# Interface mutations in a minibinder against a Comamonadaceae thermostable hemolysin

The site on the thermostable hemolysin from Comamonadaceae poses a problem of mixed chemistry. Alanine, proline and leucine lie among charged side chains and exposed backbone groups, so a binder must cover nonpolar surface while replacing the hydrogen bonds that polar atoms make with water. All structures and binding effects described here are inferred by computation rather than observed.

Target sequence: MNNAQRKIFQAPMQTISALHVDVHSPRRQEAEDFIKRIFADRYNAKVTSFTPNLMVLEQRGAIVAAAGWRSAKDSALFLERYLDTPIEQAMAHLAPSPISRDRIVEVGHLAAQRPGSSIFLFRAMASYLHAEGFEWVASTATQELVGIFSKLGLPPLALAAANPERLNGLASNWGSYYDTQPIVAAGRIKAALQRMNAQA

Starting binder sequence: SEVDNNDPDEMEAYLNKKLEKFKKMIRERGTLDGDEPMSDDEIEEVIEKMEREVEAQTLMFKVKAGDEAAKKKLAAALEKL

Structure prediction before any mutation:
């Protein structure tokens, strides 16, 4: 046996697994409850609906981070409420050719309980969504999330302020979430993967 | 109050206000996402990246609003990202 195999490192976050959780998954309710708890604790928000798809990070049987996603192909995106045009028009300047809605995915419901787990979730989601054929992510992002992307070298490009007035007076269900002054931002998945892989 | 996404001066003020709030927070807290503390150099590097992002974003809103003089500046700002 080669002794080099014994020098491997501490195993800090290596026991973390990423799982796709759709509405039929036996763990769907557990994932929803995790997101509800984080948003209630952090924002005093009452999350009452979810995207069809969730991605969770699990460590030792427990969910430590989660986010949701939906394709722009099948329905209007939640974040389109903040825009004056459909998402593919709002982001048209980011690409040399027209962007198809089936290549756009909205990511939301970001909830993380453990320090640093957001980055592992982003890597897992980017890899998964790229494999599903998506090219572009759009998201409503807090300033904290924008800072995380900037640190990773991924310039989030603001398309609009996420004005809570666009929610027809129901913004109170989100508690203090809009005190973070979120933006609608977009980014290219392949570029994100290349940047995150280069920083390994 | 609602920020007018079609008014580039309102968007510039909004983005700069958010950036200044973030700069104060990160310099005091020293972490993102509750992760390991960043060095002073790492903090200032993130801030500099975000400053370039806000500059480019401000120019994008000006161009969208018909400011032809901003187009050349936008191309230069995007090269810095």
């Amino acid at each position: 046996m080669n002794n080099a195999q014994r020098k491997i490192f501490q195993a800090p976050m290596q026991t973390i697994s990423a799982l796709h959780v759709d509405v039929h998954s036996p763990r769907r309710q557990e994932a929803e409850d995790f997101i509800k708890r984080i948003f209630a604790d952090r924002y005093n928000a009452k999350v009452t609906s979810f995207t069809p798809n969730l991605m969770v990070l699990e460590q030792r049987g427990a969910i430590v981070a989660a986010a949701g996603w939906r394709s722009a192909k099948d329905s209007a995106l939640f974040l389109e409420r903040y825009l004056d045009t459909p998402i593919e028009q709002a982001m048209a300047h980011l690409a040399p050719s027209p962007i198809s809605r089936d290549r756009i995915v909205e990511v939301g419901h970001l909830a993380a309980q453990r320090p640093g787990s957001s980055i592992f979730l982003f890597r897992a989601m980017a890899s998964y969504l790229h494999a599903e054929g998506f090219e572009w992510v759009a998201s409503t992002a807090t300033q904290e999330l924008v800072g995380i992307f900037s640190k990773l070298g991924l310039p989030p490009l603001a398309l609009a302020a996420a004005n809570p007035e666009r929610l027809n007076g129901l913004a109170s269900n989100w508690g203090s979430y809009y005190d973070t002054q979120p933006i609608v931002a977009a980014g290219r998945i392949k570029a994100a993967l290349q940047r995150m892989n280069a920083q390994a | 109050s609602e920020v007018d996404n079609n008014d580039p001066d309102e968007m510039e003020a909004y983005l700069n206000k958010k950036l200044e709030k973030f700069k104060k927070m990160i310099r005091e807290r020293g972490t993102l996402d509750g992760d390991e503390p960043m060095s002073d150099d790492e903090i200032e590097e993130v801030i500099e990246k975000m400053e370039r992002e806000v500059e480019a974003q401000t120019l994008m809103f000006k161009v969208k609003a018909g400011d032809e003089a901003a187009k050349k500046k936008l191309a230069a700002a995007l090269e810095k990202l």

The 81-residue binder meets the target with an N-terminal loop, two helices and the loop connecting them. Residues cited with numbers up to 81 belong to the binder, and those from 82 onward to the target. Each mutant is made from and compared with the current lead, initially the starting design.

## F22Y and L81R

For F22Y with L81R, the predicted outcome is a large loss of affinity. In the lead, F22 on helix 1 rests against target Q143 and G147, and the terminal L81 against P155. The mutant has no reliably modelled pose. Both mutations add polarity at packing contacts, which may be costly, but their effects cannot be separated.

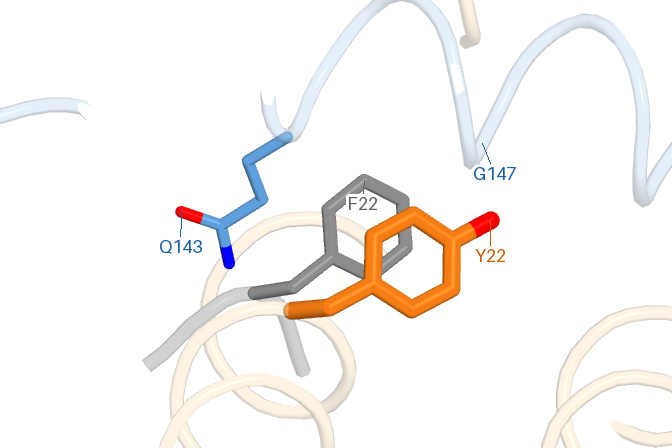
F22Y beside target Q143 and G147, with the old side chain gray, the new one orange and target residues blue. In every panel, a dashed line is a polar contact in that particular model; some don't hold up in repeat predictions, and the text doesn't count them.

## V3N and D33N

The interface after V3N and D33N is predicted to be far less stable. V3 originally hydrogen-bonds through its backbone to target N163, while D33 in the connecting loop bonds to G116, S118 and E144. No dependable complex emerges. Neutralizing the aspartate could weaken its network, although V3N may also contribute.

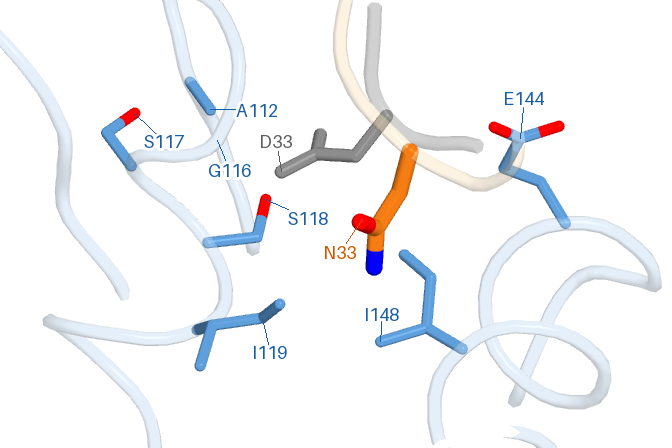
D33N laid onto the earlier pose, near target G116, S117, S118 and E144.

## Q57S

The Q57S mutant is dropped, as it is expected to bind the target worse. Q57 on helix 2 hydrogen-bonds to the backbone of target P156 and lies against A158. The shorter serine bonds to the A158 backbone instead, and the binder sits differently. That shift may fit the rest of this lead less well.

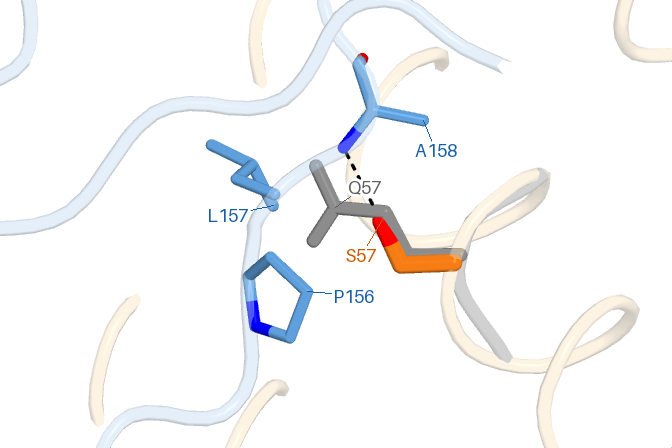
Q57S near target P156, L157 and A158, with the old binder laid onto the new pose.

## N5E

With N5E, modelled binding goes down sharply. N5 contacts target A160 and hydrogen-bonds to the A161 backbone, whereas the mutant cannot be placed with confidence. Glutamate is longer, charged and lacks a side-chain hydrogen-bond donor, so it probably suits this stretch of backbone poorly.

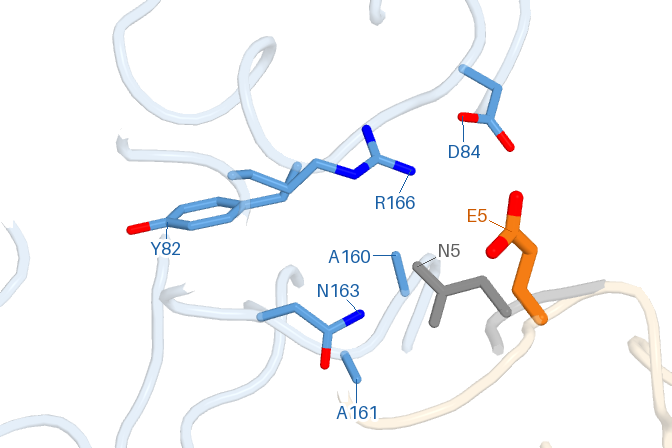
N5E laid onto the earlier pose, near target Y82, D84, A160 and A161.

## Y14Q and M38W

For Y14Q with M38W, the prediction is a large loss of affinity. Y14 on helix 1 covers target A161 and Q181 and bonds to the Q181 backbone, while loop residue M38 touches K151. The mutant's pose is uncertain. Removing the ring at 14, adding bulk at 38, or both could be responsible.

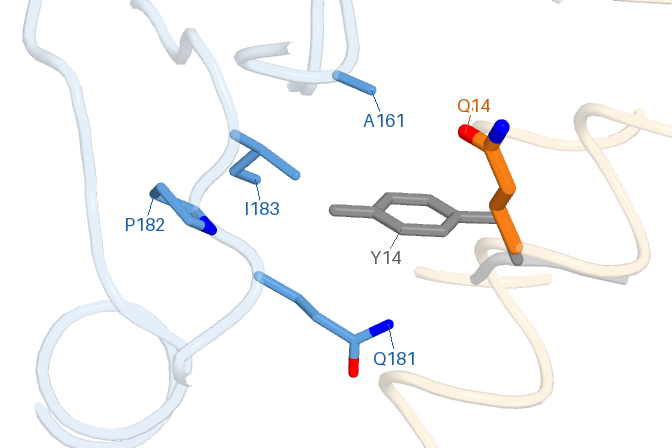
Y14Q laid onto the earlier pose, near target A161, Q181, P182 and I183.

## L32N and L81W

After L32N and L81W, the computed interface is much less stable. L32 in the connecting loop sits against target I148 and K151, and L81 against P155. No trustworthy pose is found. Asparagine may forfeit nonpolar contact and tryptophan may crowd the terminus, but neither is tested alone.

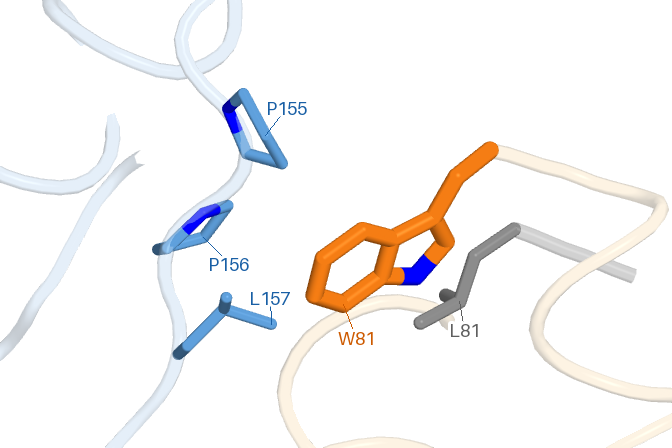
L81W beside target P155, P156 and L157.

## M25Y

The M25Y mutant brings no clear gain or loss in predicted binding and is not retained. M25 on helix 1 has no persistent target contact in this lead. Tyrosine hydrogen-bonds to target E144, but binder R29 loses its salt bridge to the same residue, suggesting that one polar interaction replaces another.

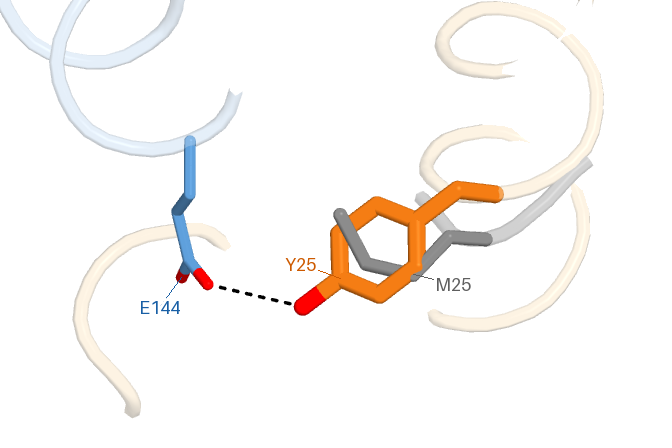
M25Y beside target E144.

## V46L

With V46L, predicted binding goes up, and this mutant becomes the current lead. V46 on helix 2 contacts target K151, and leucine reaches S150 as well. The extra carbon plausibly improves the fit against this target helix without burying a new polar group.

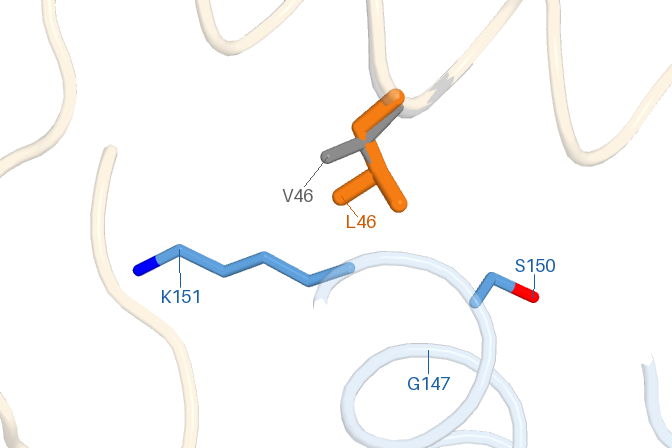
V46L beside target G147, S150 and K151.

## M11L

For M11L, the computed outcome is a large loss of affinity. Both side chains on helix 1 only graze target A160 and A161. Elsewhere, binder L81 loses its contact with P155. These modest changes do not explain the size of the effect.

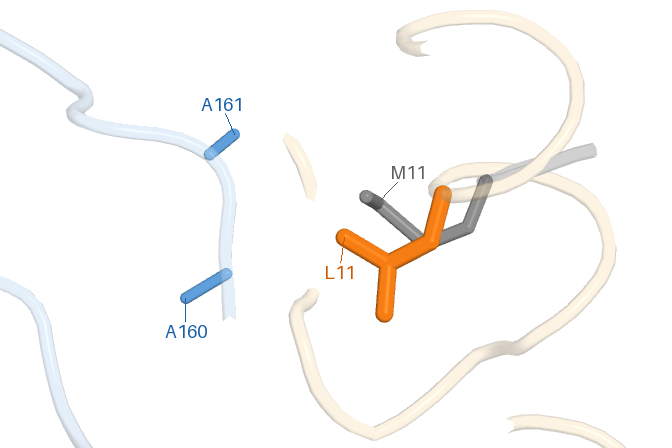
M11L beside target A160 and A161.

## D33N

The interface after D33N alone is expected to be far less stable. Asparagine keeps the backbone hydrogen bond to target E144 and touches P115, but loses the bonds to G116 and S118 and the contact with I148. Binder L32 and L81 also lose contacts, and new ones from Y14, K18 and K49 do not compensate. The target's backbone amides and serine hydroxyl probably prefer a charged acceptor here.

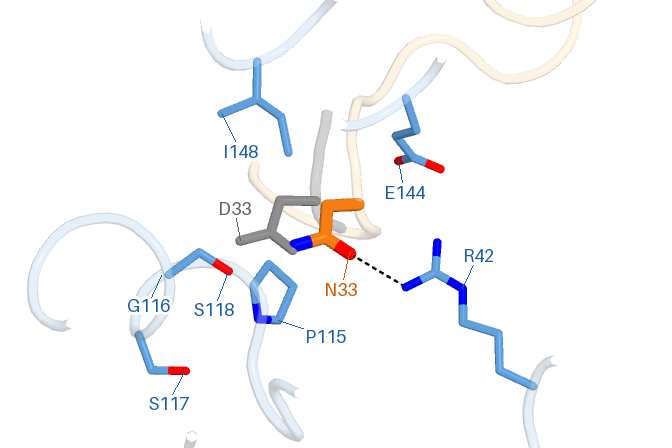
D33N near target P115, G116, S118, E144 and I148.

## K18F and Q57S

The mutant carrying K18F and Q57S is kept as the current lead, since it is predicted to bind better. K18 on helix 1 hydrogen-bonds to target Q143 and the Q181 backbone, whereas phenylalanine nestles against T142, Q143, V146 and I183. S57 exchanges the P156 backbone bond for one to A158 and still packs there. Binder N5, M11 and Y14 gain contacts, while M38, L46 and M50 lose some.

Because Q57S alone is unfavorable in the starting design, burial of the ring is the likelier source of the gain. However, K18F is never isolated and the background now includes V46L, so the mutations may cooperate.

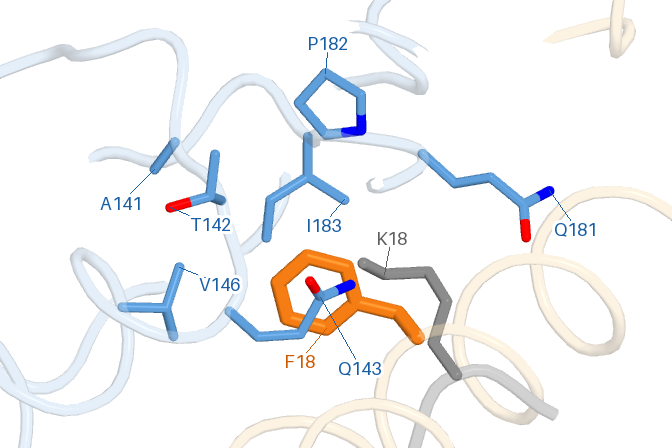
K18F among target T142, Q143, V146, Q181 and I183.

## D35G

With D35G, modelled binding stays about level, and the lead is unchanged. D35 in the connecting loop rests on target G116, which glycine scarcely reaches. This side chain appears to contribute little on balance.

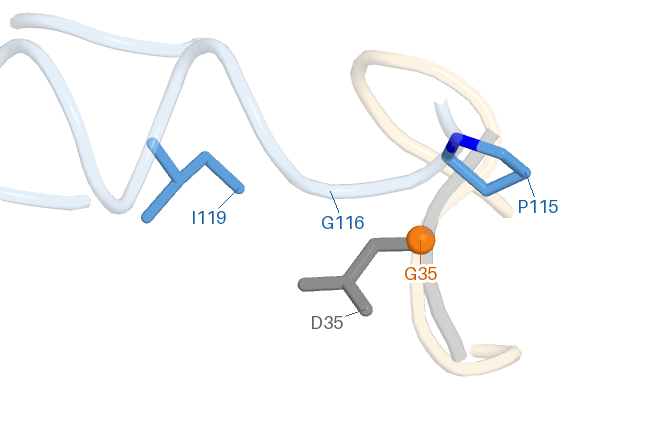
D35G near target P115, G116 and I119.

## R29K

For R29K, the prediction is essentially no change in affinity, and arginine stays. Either residue forms a salt bridge from helix 1 to target E144, suggesting that the two cations serve equally well.

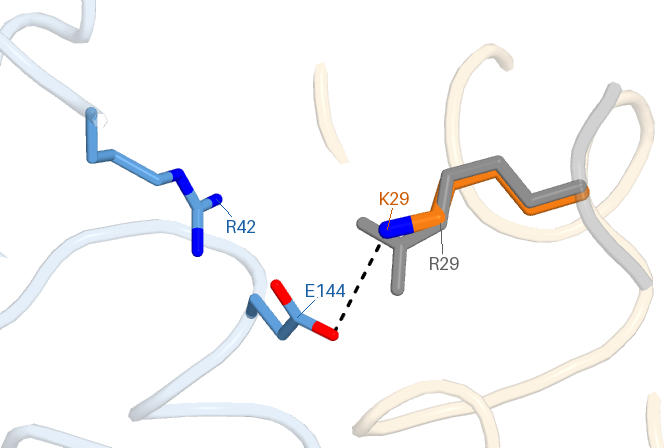
R29K beside target E144.

## L15E and F61M

After L15E and F61M, the modelled interface is less stable. Position 15 on helix 1 still contacts target A158, but now brings a charge to that nonpolar residue. F61 on helix 2 covers A158 and L159, which methionine only brushes. Binder S57 shifts its packing from A158 to L157, and M11 loses A161. Either mutation could degrade this hydrophobic patch.

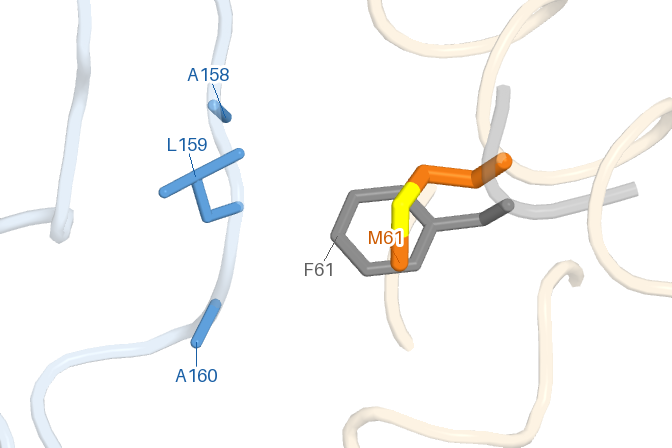
F61M beside target A158, L159 and A160.

## N5W and K21S

The mutant with N5W and K21S is set aside, with weaker predicted binding. Tryptophan lies on target L159 and A160 but gives up the hydrogen bonds from N5 to the Y82 and A161 backbones. Serine on helix 1 hardly reaches Q143 and Q181, both contacted by K21. Binder V3 also loses its bond to N163. New packing from L46 and M60 apparently fails to offset these losses, which cannot be assigned to one mutation.

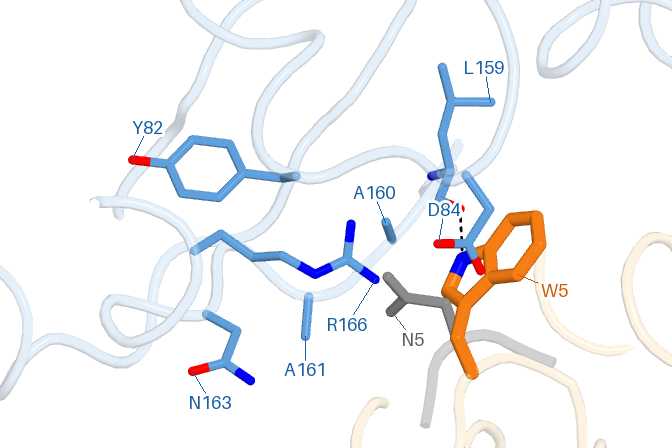
N5W near target Y82, L159, A160 and A161.

## S1H and E53Y

With S1H and E53Y, computed binding roughly stays put, and neither is carried forward. Position 1 remains at the fringe of target E165. Tyrosine on helix 2 preserves the hydrogen bond to S150 and the contacts with P155 and P156, and adds packing on S150. Binder K17 loses Q181 and K49 loses its bond to the S150 backbone, possibly cancelling any benefit.

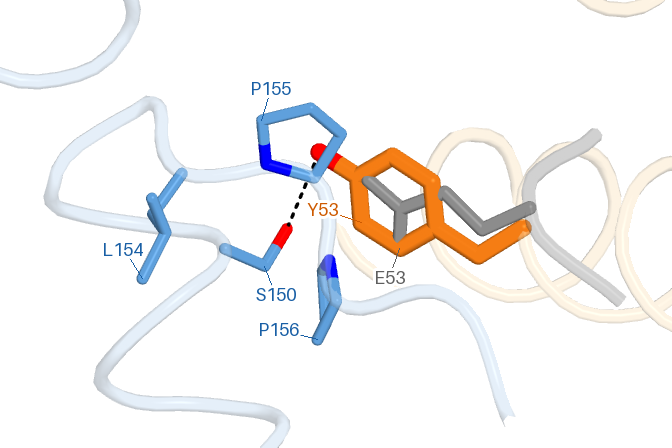
E53Y beside target S150, P155 and P156.

## M60F

For M60F, the expected outcome is little change in affinity, and methionine is retained. M60 on helix 2 contacts target H93, L94 and L157, and phenylalanine exchanges L157 for L159. Binder V63, L78 and L81 gain contacts with H93, L157 and R195, respectively. The contacts do not show why these additions bring no advantage.

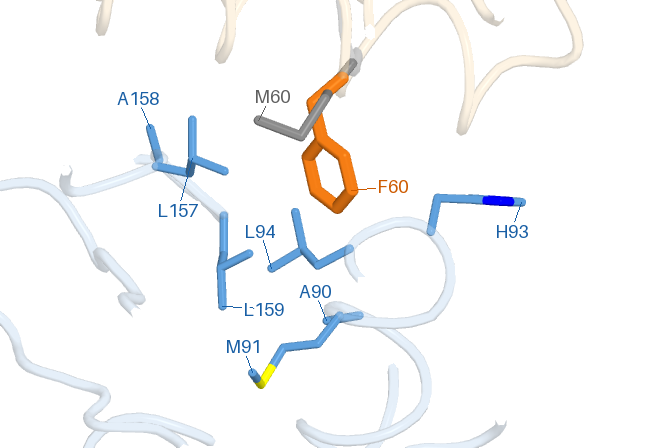
M60F near target H93, L94, L157 and L159.

## N6L and D35T

The interface after N6L and D35T is predicted to be less stable. Leucine loses the hydrogen bond from N6 to target D84 and merely skims A161, while threonine loosens the contact with G116. The N-terminal loop rearranges, with the V3 backbone bonding to R166 instead of N163. Since position 35 tolerates glycine, N6L is the likelier cause, although a penalty specific to threonine remains possible.

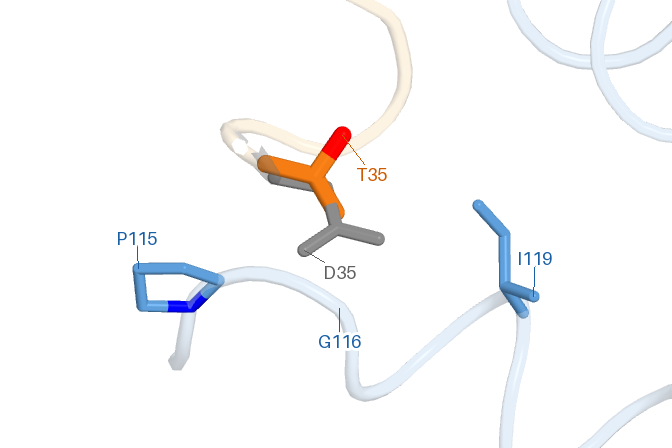
D35T near target P115, G116 and I119.

## The design carrying V46L, K18F and Q57S

The best design combines V46L, K18F and Q57S. It is predicted to bind far better than the starting design, and its interface is modelled with confidence.

Final binder sequence: SEVDNNDPDEMEAYLNKFLEKFKKMIRERGTLDGDEPMSDDEIEELIEKMEREVEASTLMFKVKAGDEAAKKKLAAALEKL

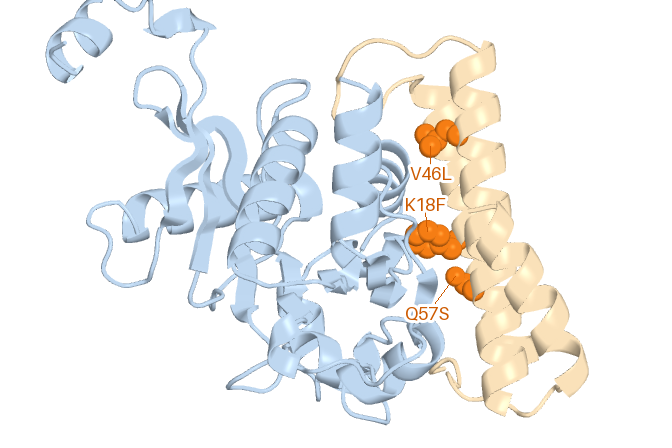
The final complex, with the target pale blue, the binder pale orange and the side chains changed by K18F, V46L and Q57S as orange spheres.

## What the predictions favor

On the binder helices, the predictions favor nonpolar packing. Leucine is preferred to valine at 46, and phenylalanine at 18, facing target V146 and I183, is favored together with serine at 57. Methionine is strongly preferred to leucine at 11, for unclear reasons. The aromatic Y14, F22 and F61, along with L15 and loop residue L32, appear worth keeping, although that evidence comes only from paired mutations.

In the loops, the predictions favor short polar side chains: aspartate at 33 for the target segment from G116 to I119, asparagine at 5 for the Y82 and A161 backbones, and probably asparagine at 6 for D84. Positions 1, 25, 29, 35, 53 and 60 each tolerate at least one alternative without clear gain.

The changes to avoid are neutralizing D33, placing glutamate at 5, shortening Q57 on its own and, more tentatively, adding polarity to nonpolar contacts or trading loop hydrogen bonds for hydrophobic bulk.